The starting design was a nanobody (VHH) modelled against a putative restriction endonuclease domain-containing protein from Kitasatospora, which it met with all three CDR loops and part of its framework.

Target sequence, possibly a single domain of the protein: MWSKWMNAPARGWTGEEIGDTEFPFSWELVDGLVTPVPLHDWWHDRVRDSLNAAVRPQAVEPVSVIGPTTLVFDPCNWVRPDMVVYDASGLDVRTTVTLPLRSVLLTVEVVVPATRSTDRFRKPAQYAGGGVPSYWRVERGDDDVPVVHEFRLDPEQGVHLPVAVHEGSLRTELPFPVEIDLKRLVRR

Starting design: QVQLAESGGGLVQAGGSLRLSCAASGRTENIRAMGWFRQAPGKERDFVAGILVLLGATYYADSVKGRFTITRDNYKNTLYLQMDSLKPEDTAVYYCKGLTLTDSGYSTYDVWGQGTLVTVSS

Predicted structure:
């Protein structure tokens, strides 16, 4: 395992070349480099889990919510968003290894200081390049209440453009009608 | 691969209505977004209206808001543009565009139709 992390070939690894190698950390593949996912603090994990719990009951079949999970953008670029909302129609759990991009409705990243530049710049560009229709960037607010920055794929430009900033509450119609009291996501 | 074919263009008097169709064929499950663009003689191709396939969100250029309506029939894989209250400045070749995942499913590219001419007489 350590040679694959430390001794990448010049072309980088593909996710298939990594295979089922066990690392002592969660990872992403960035231009063929095995890149550890930074350790998350309690606020990140609490908000991610609470947000998943708030969104999941509002989804109607075949729409489902999962995360964290791996999305593949090319053989050398594998990304692990904190939460994914997807259309489960036509997916066969017996043959599906990773969630296909064509099924993804929303990706969500809960920002920590170590991932701030990635979540603000690289990941939205990757998600738009893969045709992902919606993106939420969740940032820590001044009073520890999460702030949700909502983005949507623009069919004119093919990029994610800002739609709204949600403070106190999140109300949006996409990927489906969602209403969340953001203040409750950080309660004990 | 995805192919797009427009139809429904023609000559119409100002104030009239016209409905354009764009039939998608091939690997239509790969289409992420669709839209209409138009190009008047001597001008660049301008955005008219668009739709996100799975989410159904619609987008309109300011010049057509309230007059044009974009819809999509998921079963027929056909995009429509209903054009009401037509003006002479709407005269253009109208193109259908699809933002489409590659067959590998990893990235997107644009697919264009051949265009259909709309002429609005005063």

Numbering runs sequentially along each chain and follows no antibody scheme. CDR2 lay against the target's L105, P133, L174 and P175 and the stretch from R152 to P155, while framework residues F37 and F47 touched the target's E156. CDR1 reached the target's helical R102, and CDR3 covered target residues V72 to P75, G129 and G130. All structures and binding effects described here were computed, and none was measured.

The first round introduced I51Y+A57Y in CDR2, where I51 had grazed the target's P155 and A57 its R152 and L174. The variant was predicted to bind far worse than the starting design. It could not be placed reliably on the target, perhaps because there was too little room for two aromatic rings.

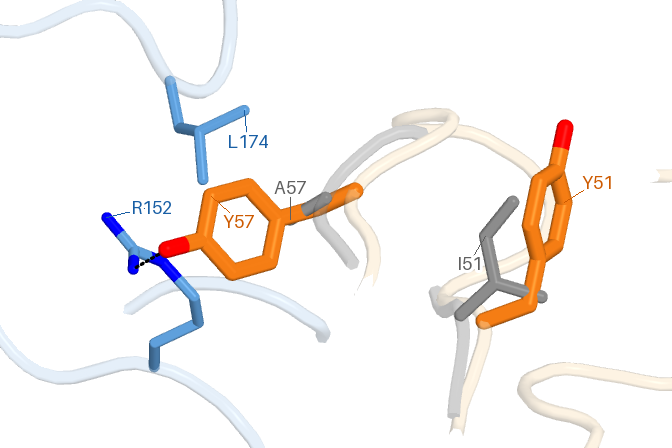
I51Y+A57Y near target R152 and L174, with old side chains in gray, new ones in orange and target residues in blue. The close-ups each come from a single predicted structure, whose polar contacts are dashed; only those that persist from model to model count as bonds in the text.

Next came L52E+Y106W+T108P. L52 had rested on the target's R152, L153 and P155, Y106 had covered its V72 to P75, and T108 had hydrogen-bonded to its G129 and touched G130. This combination was far inferior to the start by the score and gave no dependable complex. Proline cannot donate a backbone hydrogen bond, and glutamate put charge at a packing position, but no single mutation could be blamed.

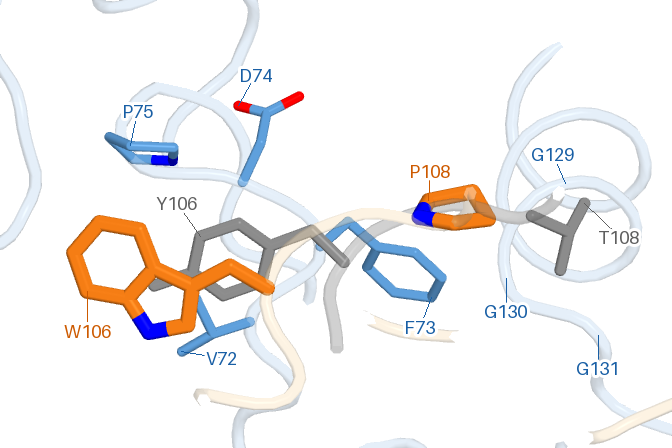
Y106W+T108P beside target V72 to P75 and G129 to G131.

In round three, A33G removed the methyl group of a CDR1 residue that only brushed the target's P155. Predicted binding was far worse, and the binder's placement became uncertain. So faint a contact hardly explained the loss; glycine may have loosened the loop itself.

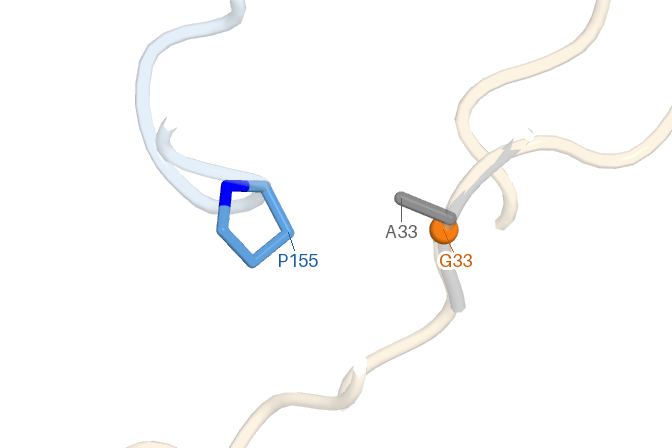
A33G next to target P155.

Y106L replaced the CDR3 tyrosine lying across the target's V72, F73, D74 and P75. By the score, it was inferior to the starting design. No convincing arrangement emerged, which suggested that leucine could not stand in for a broad, flat ring on this surface.

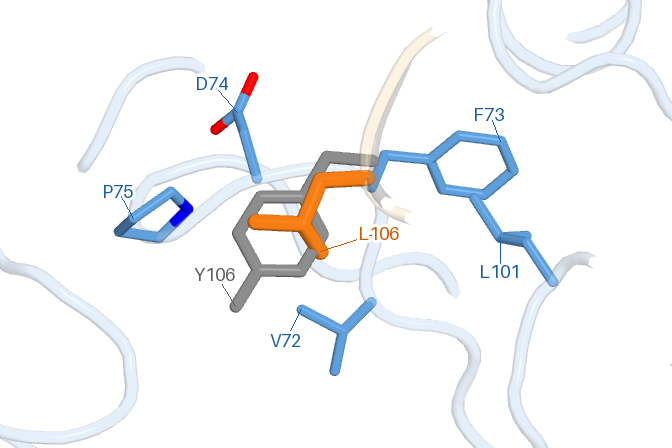
Y106L with target V72 to P75 and L101.

Round five paired A33V+L55M, changing the alanine near the target's P155 and the CDR2 leucine seated among its L105, P133, L174 and P175. The pair was predicted to bind far worse and yielded no trustworthy model of the complex. Flexible methionine may have suited that nonpolar patch poorly, though its effect was not separated from the valine's.

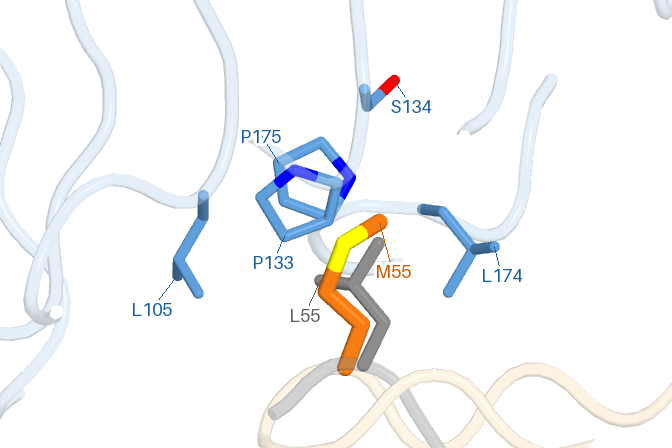
L55M among target L105, P133, L174 and P175.

L55M+L101Q+Y106N altered the same leucine together with the binder's L101, which lay on target R102, and Y106, which spanned target V72 to P75. The result was far inferior to the start by the score. Its contacts could not be assigned, but exchanging two largely hydrophobic CDR3 side chains for polar amides plausibly cost packing.

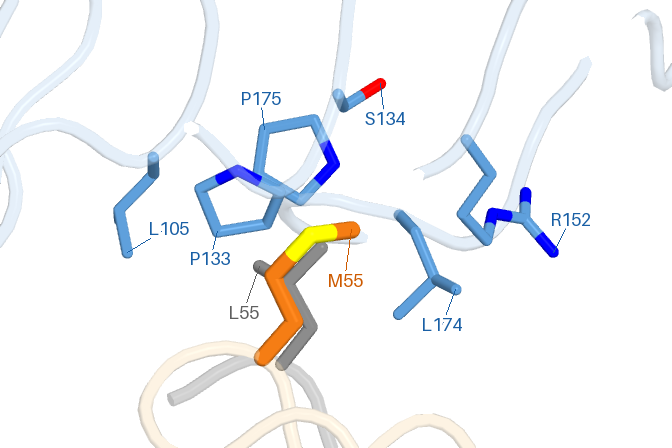
L55M with target L105, P133, R152, L174 and P175.

In round seven, L54V shortened a CDR2 residue resting on the target's L105. Predicted binding was about the same, and the starting design was retained. Valine kept that contact, and the binder's K97 gained a hydrogen bond to the backbone of target E156. Either aliphatic side chain apparently sufficed here.

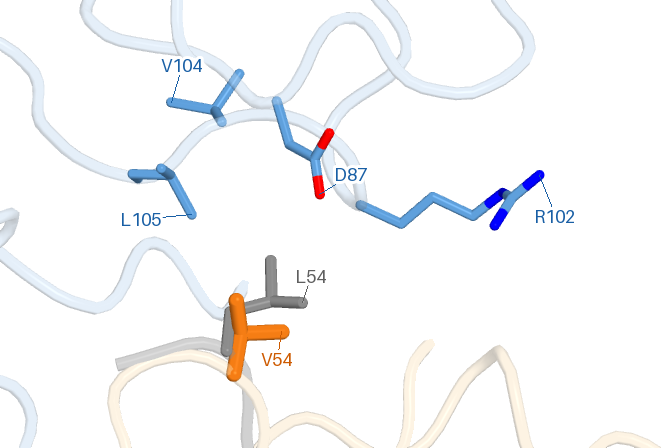
L54V near target R102, V104 and L105.

Round eight combined A33V+Y59V+K97N. A33 had skimmed the target's P155, Y59 in CDR2 had touched its R152 and P155 and hydrogen-bonded to the L153 backbone, and K97 in CDR3 had bonded to the P155 backbone. The variant was predicted to bind better and became the best design so far. V33, V59 and framework F47 now all pressed on target P155, whereas N97 made no lasting contact and F37 left target E156. Nonpolar packing around the proline may have outweighed the lost hydrogen bonds, although no mutation could be credited alone. That V33 was acceptable here also cast more suspicion on methionine in round five.

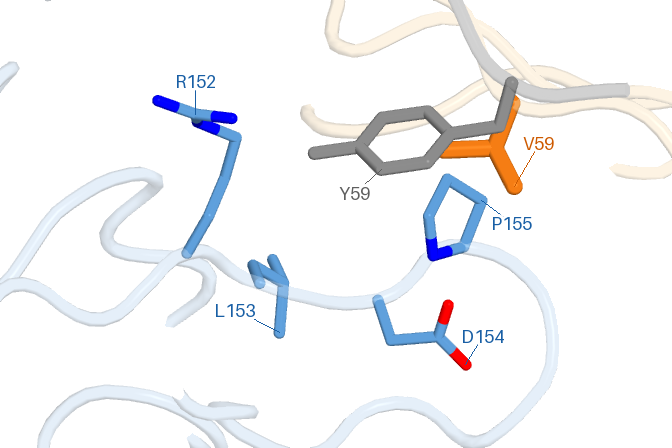
Y59V alongside target R152 to P155.

On this new background, L55P changed the leucine contacting the target's L105, P133, L174 and P175. It was inferior by the score to the best design so far. Proline reached only L174 and P175, while the binder's R32 gained contact with target P133 and hydrogen bonds to the V104 and G131 backbones. These gains seemingly did not offset poorer coverage of the patch or proline's constraint on the loop.

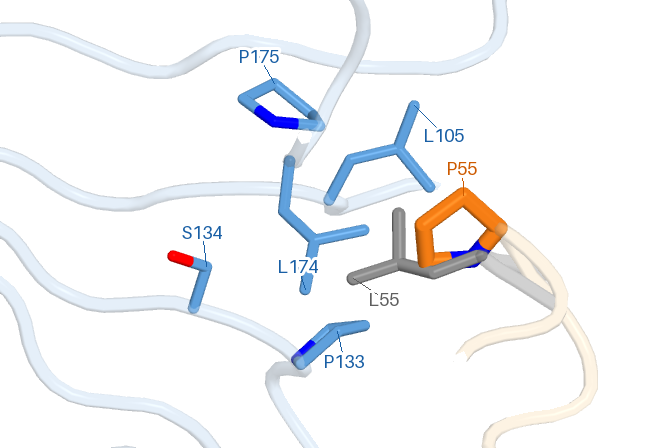
L55P facing target L105, P133, L174 and P175.

Round ten made L101M in the binder's CDR3, where the leucine now touched the target's own L101 as well as R102. The mutant was predicted to bind worse. Methionine kept both partners, so the contacts did not explain the decline; ordering a more flexible side chain may have carried a cost.

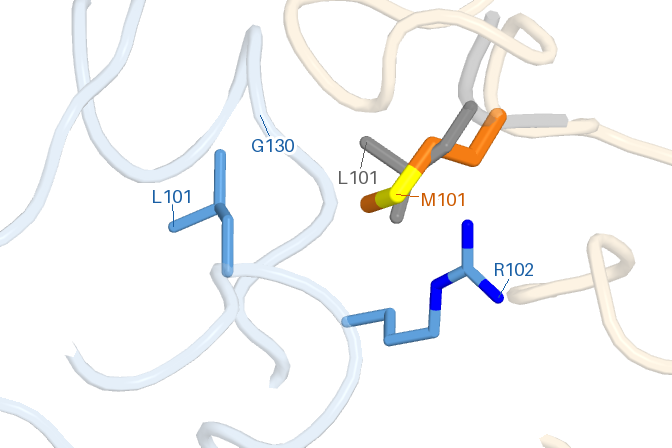
The binder's L101M beside target L101, R102 and G130.

L54F+G105W placed aromatic rings where L54 had met the target's L105 and where G105, in CDR3, had scarcely reached the target's L101. By the score, the pair was far inferior, and no reliable binding mode was found. Either ring might have crowded the interface, and the loop may have needed glycine's backbone freedom.

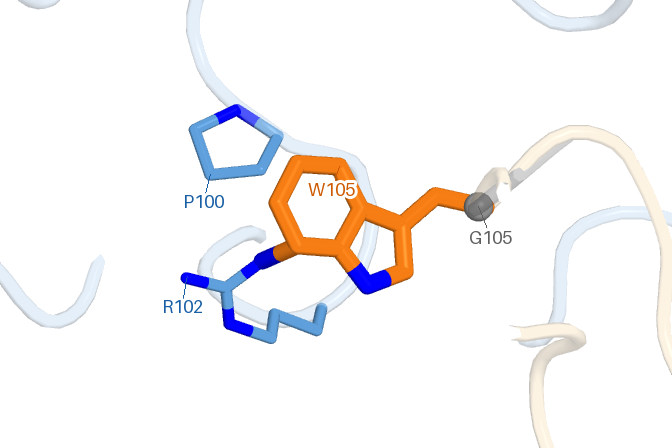
G105W near target P100 and R102.

With L52I, the CDR2 leucine lying on the target's R152 and L153 was exchanged for its isomer. The variant was about level with the best design so far by the score and was not carried forward. Isoleucine touched target P133, R152 and P155, and the binder's L55 also reached R152, which looked like an even trade of packing partners.

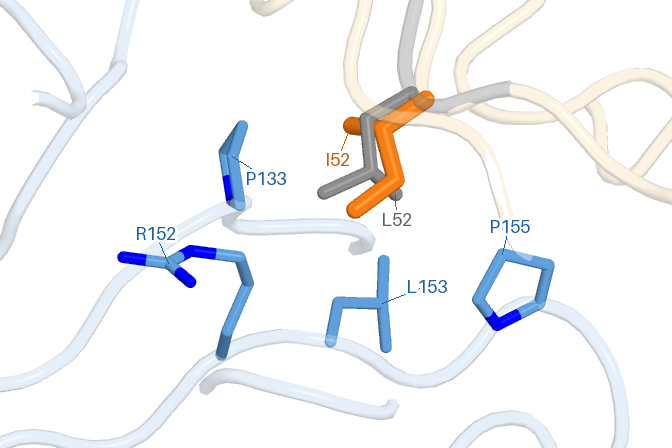
L52I among target P133, R152, L153 and P155.

Round thirteen brought L55I+V59R to CDR2. L55 had occupied the target's patch of L105, P133, L174 and P175, and V59 had touched only its P155. The pair was superior by the score and became the best design so far. I55 kept the leucine's partners, and the binder's L52 gained target P133. R59 lay along target D154, P155 and E156, forming salt bridges with both acids. Arginine suits such a site, since its aliphatic stem can cover the proline while its charged tip meets the carboxylates. This was a likely source of the gain, though the two mutations were not tested apart.

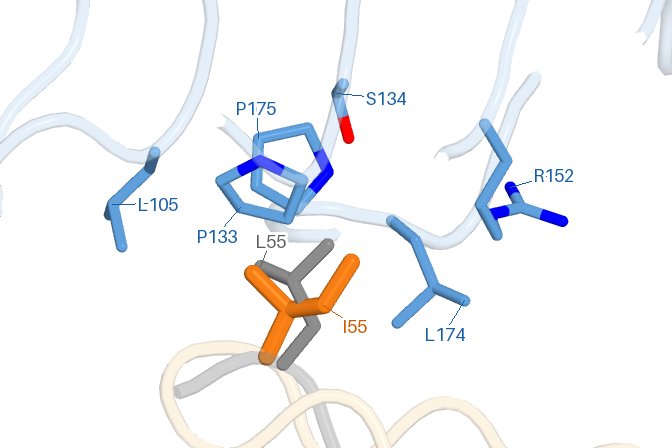
L55I against target L105, P133, L174 and P175.

R32Y+S107A followed. In CDR1, R32 had hydrogen-bonded to the backbone of target R102 and leaned on R102 and G131; in CDR3, S107 had lightly touched target F73 and G129. The variant was predicted to bind far worse and had no well-defined position on the target. Losing the arginine's anchoring contacts seemed the likelier cause, but a contribution from S107A could not be excluded.

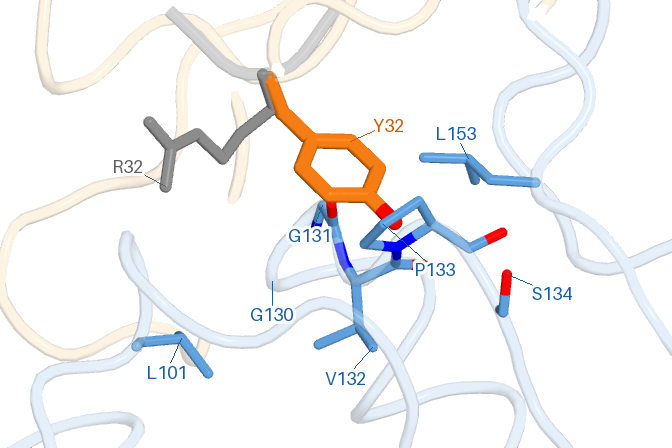
R32Y, overlaid on the earlier design's pose, near target L101, G130 to S134 and L153.

Round fifteen tested I55V+A57V+R59M. I55 had filled the target's leucine and proline patch, A57 had sat at the edge of its R152 and L174, and R59 had bridged its D154 and E156 across P155. The trio proved far inferior by the score, with no credible complex to inspect. Methionine cannot form salt bridges, which probably mattered, and either valine may also have fitted poorly.

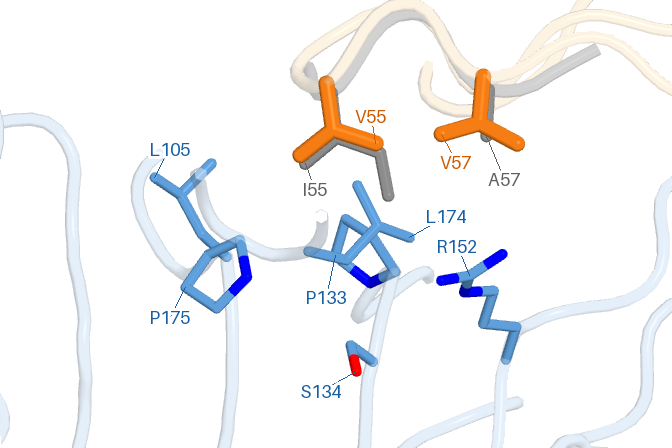
I55V+A57V with target L105, P133, R152, L174 and P175.

N30E+R59Q changed a CDR1 asparagine in marginal contact with target R102 and the arginine paired with target D154 and E156. Binding was predicted to be worse. E30 remained peripheral, and the binder's L101 lost contact with the target's L101. Q59 still touched target P155 and hydrogen-bonded to D154, but both salt bridges were gone. This was consistent with a benefit from positive charge at position 59, although N30E may have shared in the loss.

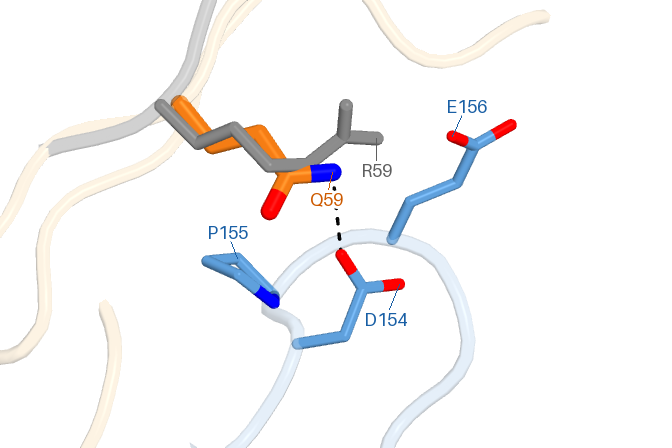
R59Q beside target D154, P155 and E156.

In round seventeen, S107R lengthened the CDR3 residue that had only just reached the target's F73 and G129. This mutant was predicted to bind better and took over as the best design so far. R107 formed a salt bridge with target D74, and its backbone hydrogen-bonded to the backbone of F73. The gain belonged to this mutation alone, and probably came from fastening the loop to the target strand beside the binder's Y106.

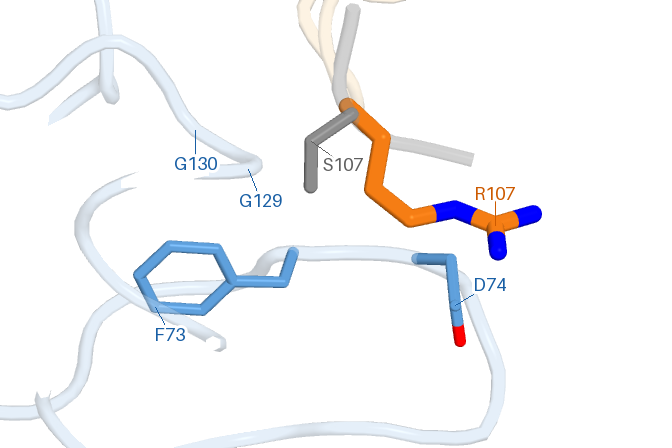
S107R with target F73, D74, G129 and G130.

A57I then enlarged the CDR2 alanine on the fringe of the target's R152 and L174. It was far inferior by the score and was not kept. Isoleucine made fuller contact with both residues, and the binder's L52 gained target P155, so the contacts did not account for the drop. Strain in a tight space was one possibility, in keeping with the poor results of the variants carrying tyrosine or valine there.

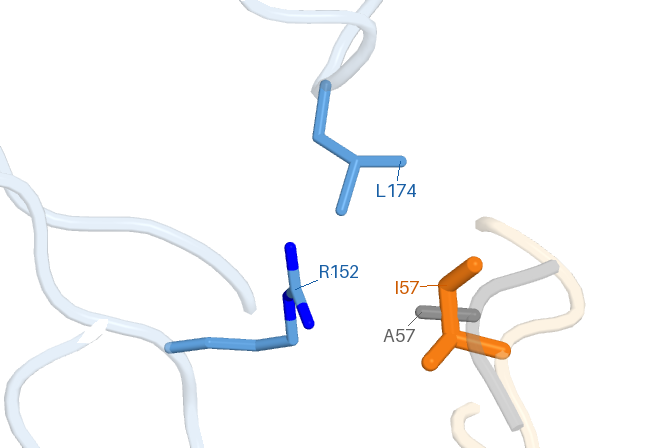
A57I next to target R152 and L174.

The best design overall came from round seventeen and carried A33V+L55I+Y59R+K97N+S107R relative to the start. It was predicted to bind far better than the starting design, and its interface was modelled with confidence.

Final design: QVQLAESGGGLVQAGGSLRLSCAASGRTENIRVMGWFRQAPGKERDFVAGILVLIGATRYADSVKGRFTITRDNYKNTLYLQMDSLKPEDTAVYYCNGLTLTDSGYRTYDVWGQGTLVTVSS

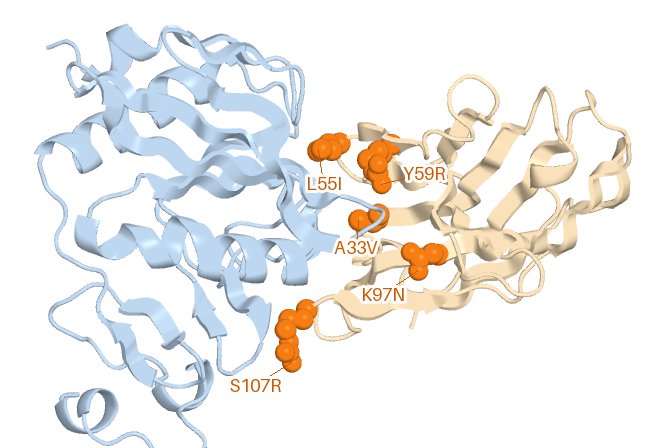
The whole final complex, with the target in pale blue, the binder in pale orange and the side chains that differ from the start as orange spheres.

Taken together, the predictions favored a binder that combined close nonpolar packing with positive charge facing the target's acids. Arginine at binder position 59 paired with target D154 and E156, and arginine at 107 with target D74. The binder's V33 and F47 packed around target P155, while leucine or isoleucine suited both position 52, against target R152, and position 55, against target P133, L174 and P175. Position 54 accepted leucine or valine against target L105. The favored designs also kept the binder's R32 and L101 on target R102, the ring of Y106 across target V72 to P75, and T108 hydrogen-bonded to target G129.

The predictions disfavored glycine at binder position 33, proline at 55, methionine at 101, leucine at 106 and isoleucine at 57, where alanine appeared the safest choice. Combined mutations gave weaker grounds for avoiding methionine at 55, bulky rings at 51, 54 and 105, and the loss of arginine at 32 or 59. Additional contact alone did not improve predicted binding; the gains came where a side chain's size and charge appeared to match the surface opposite it.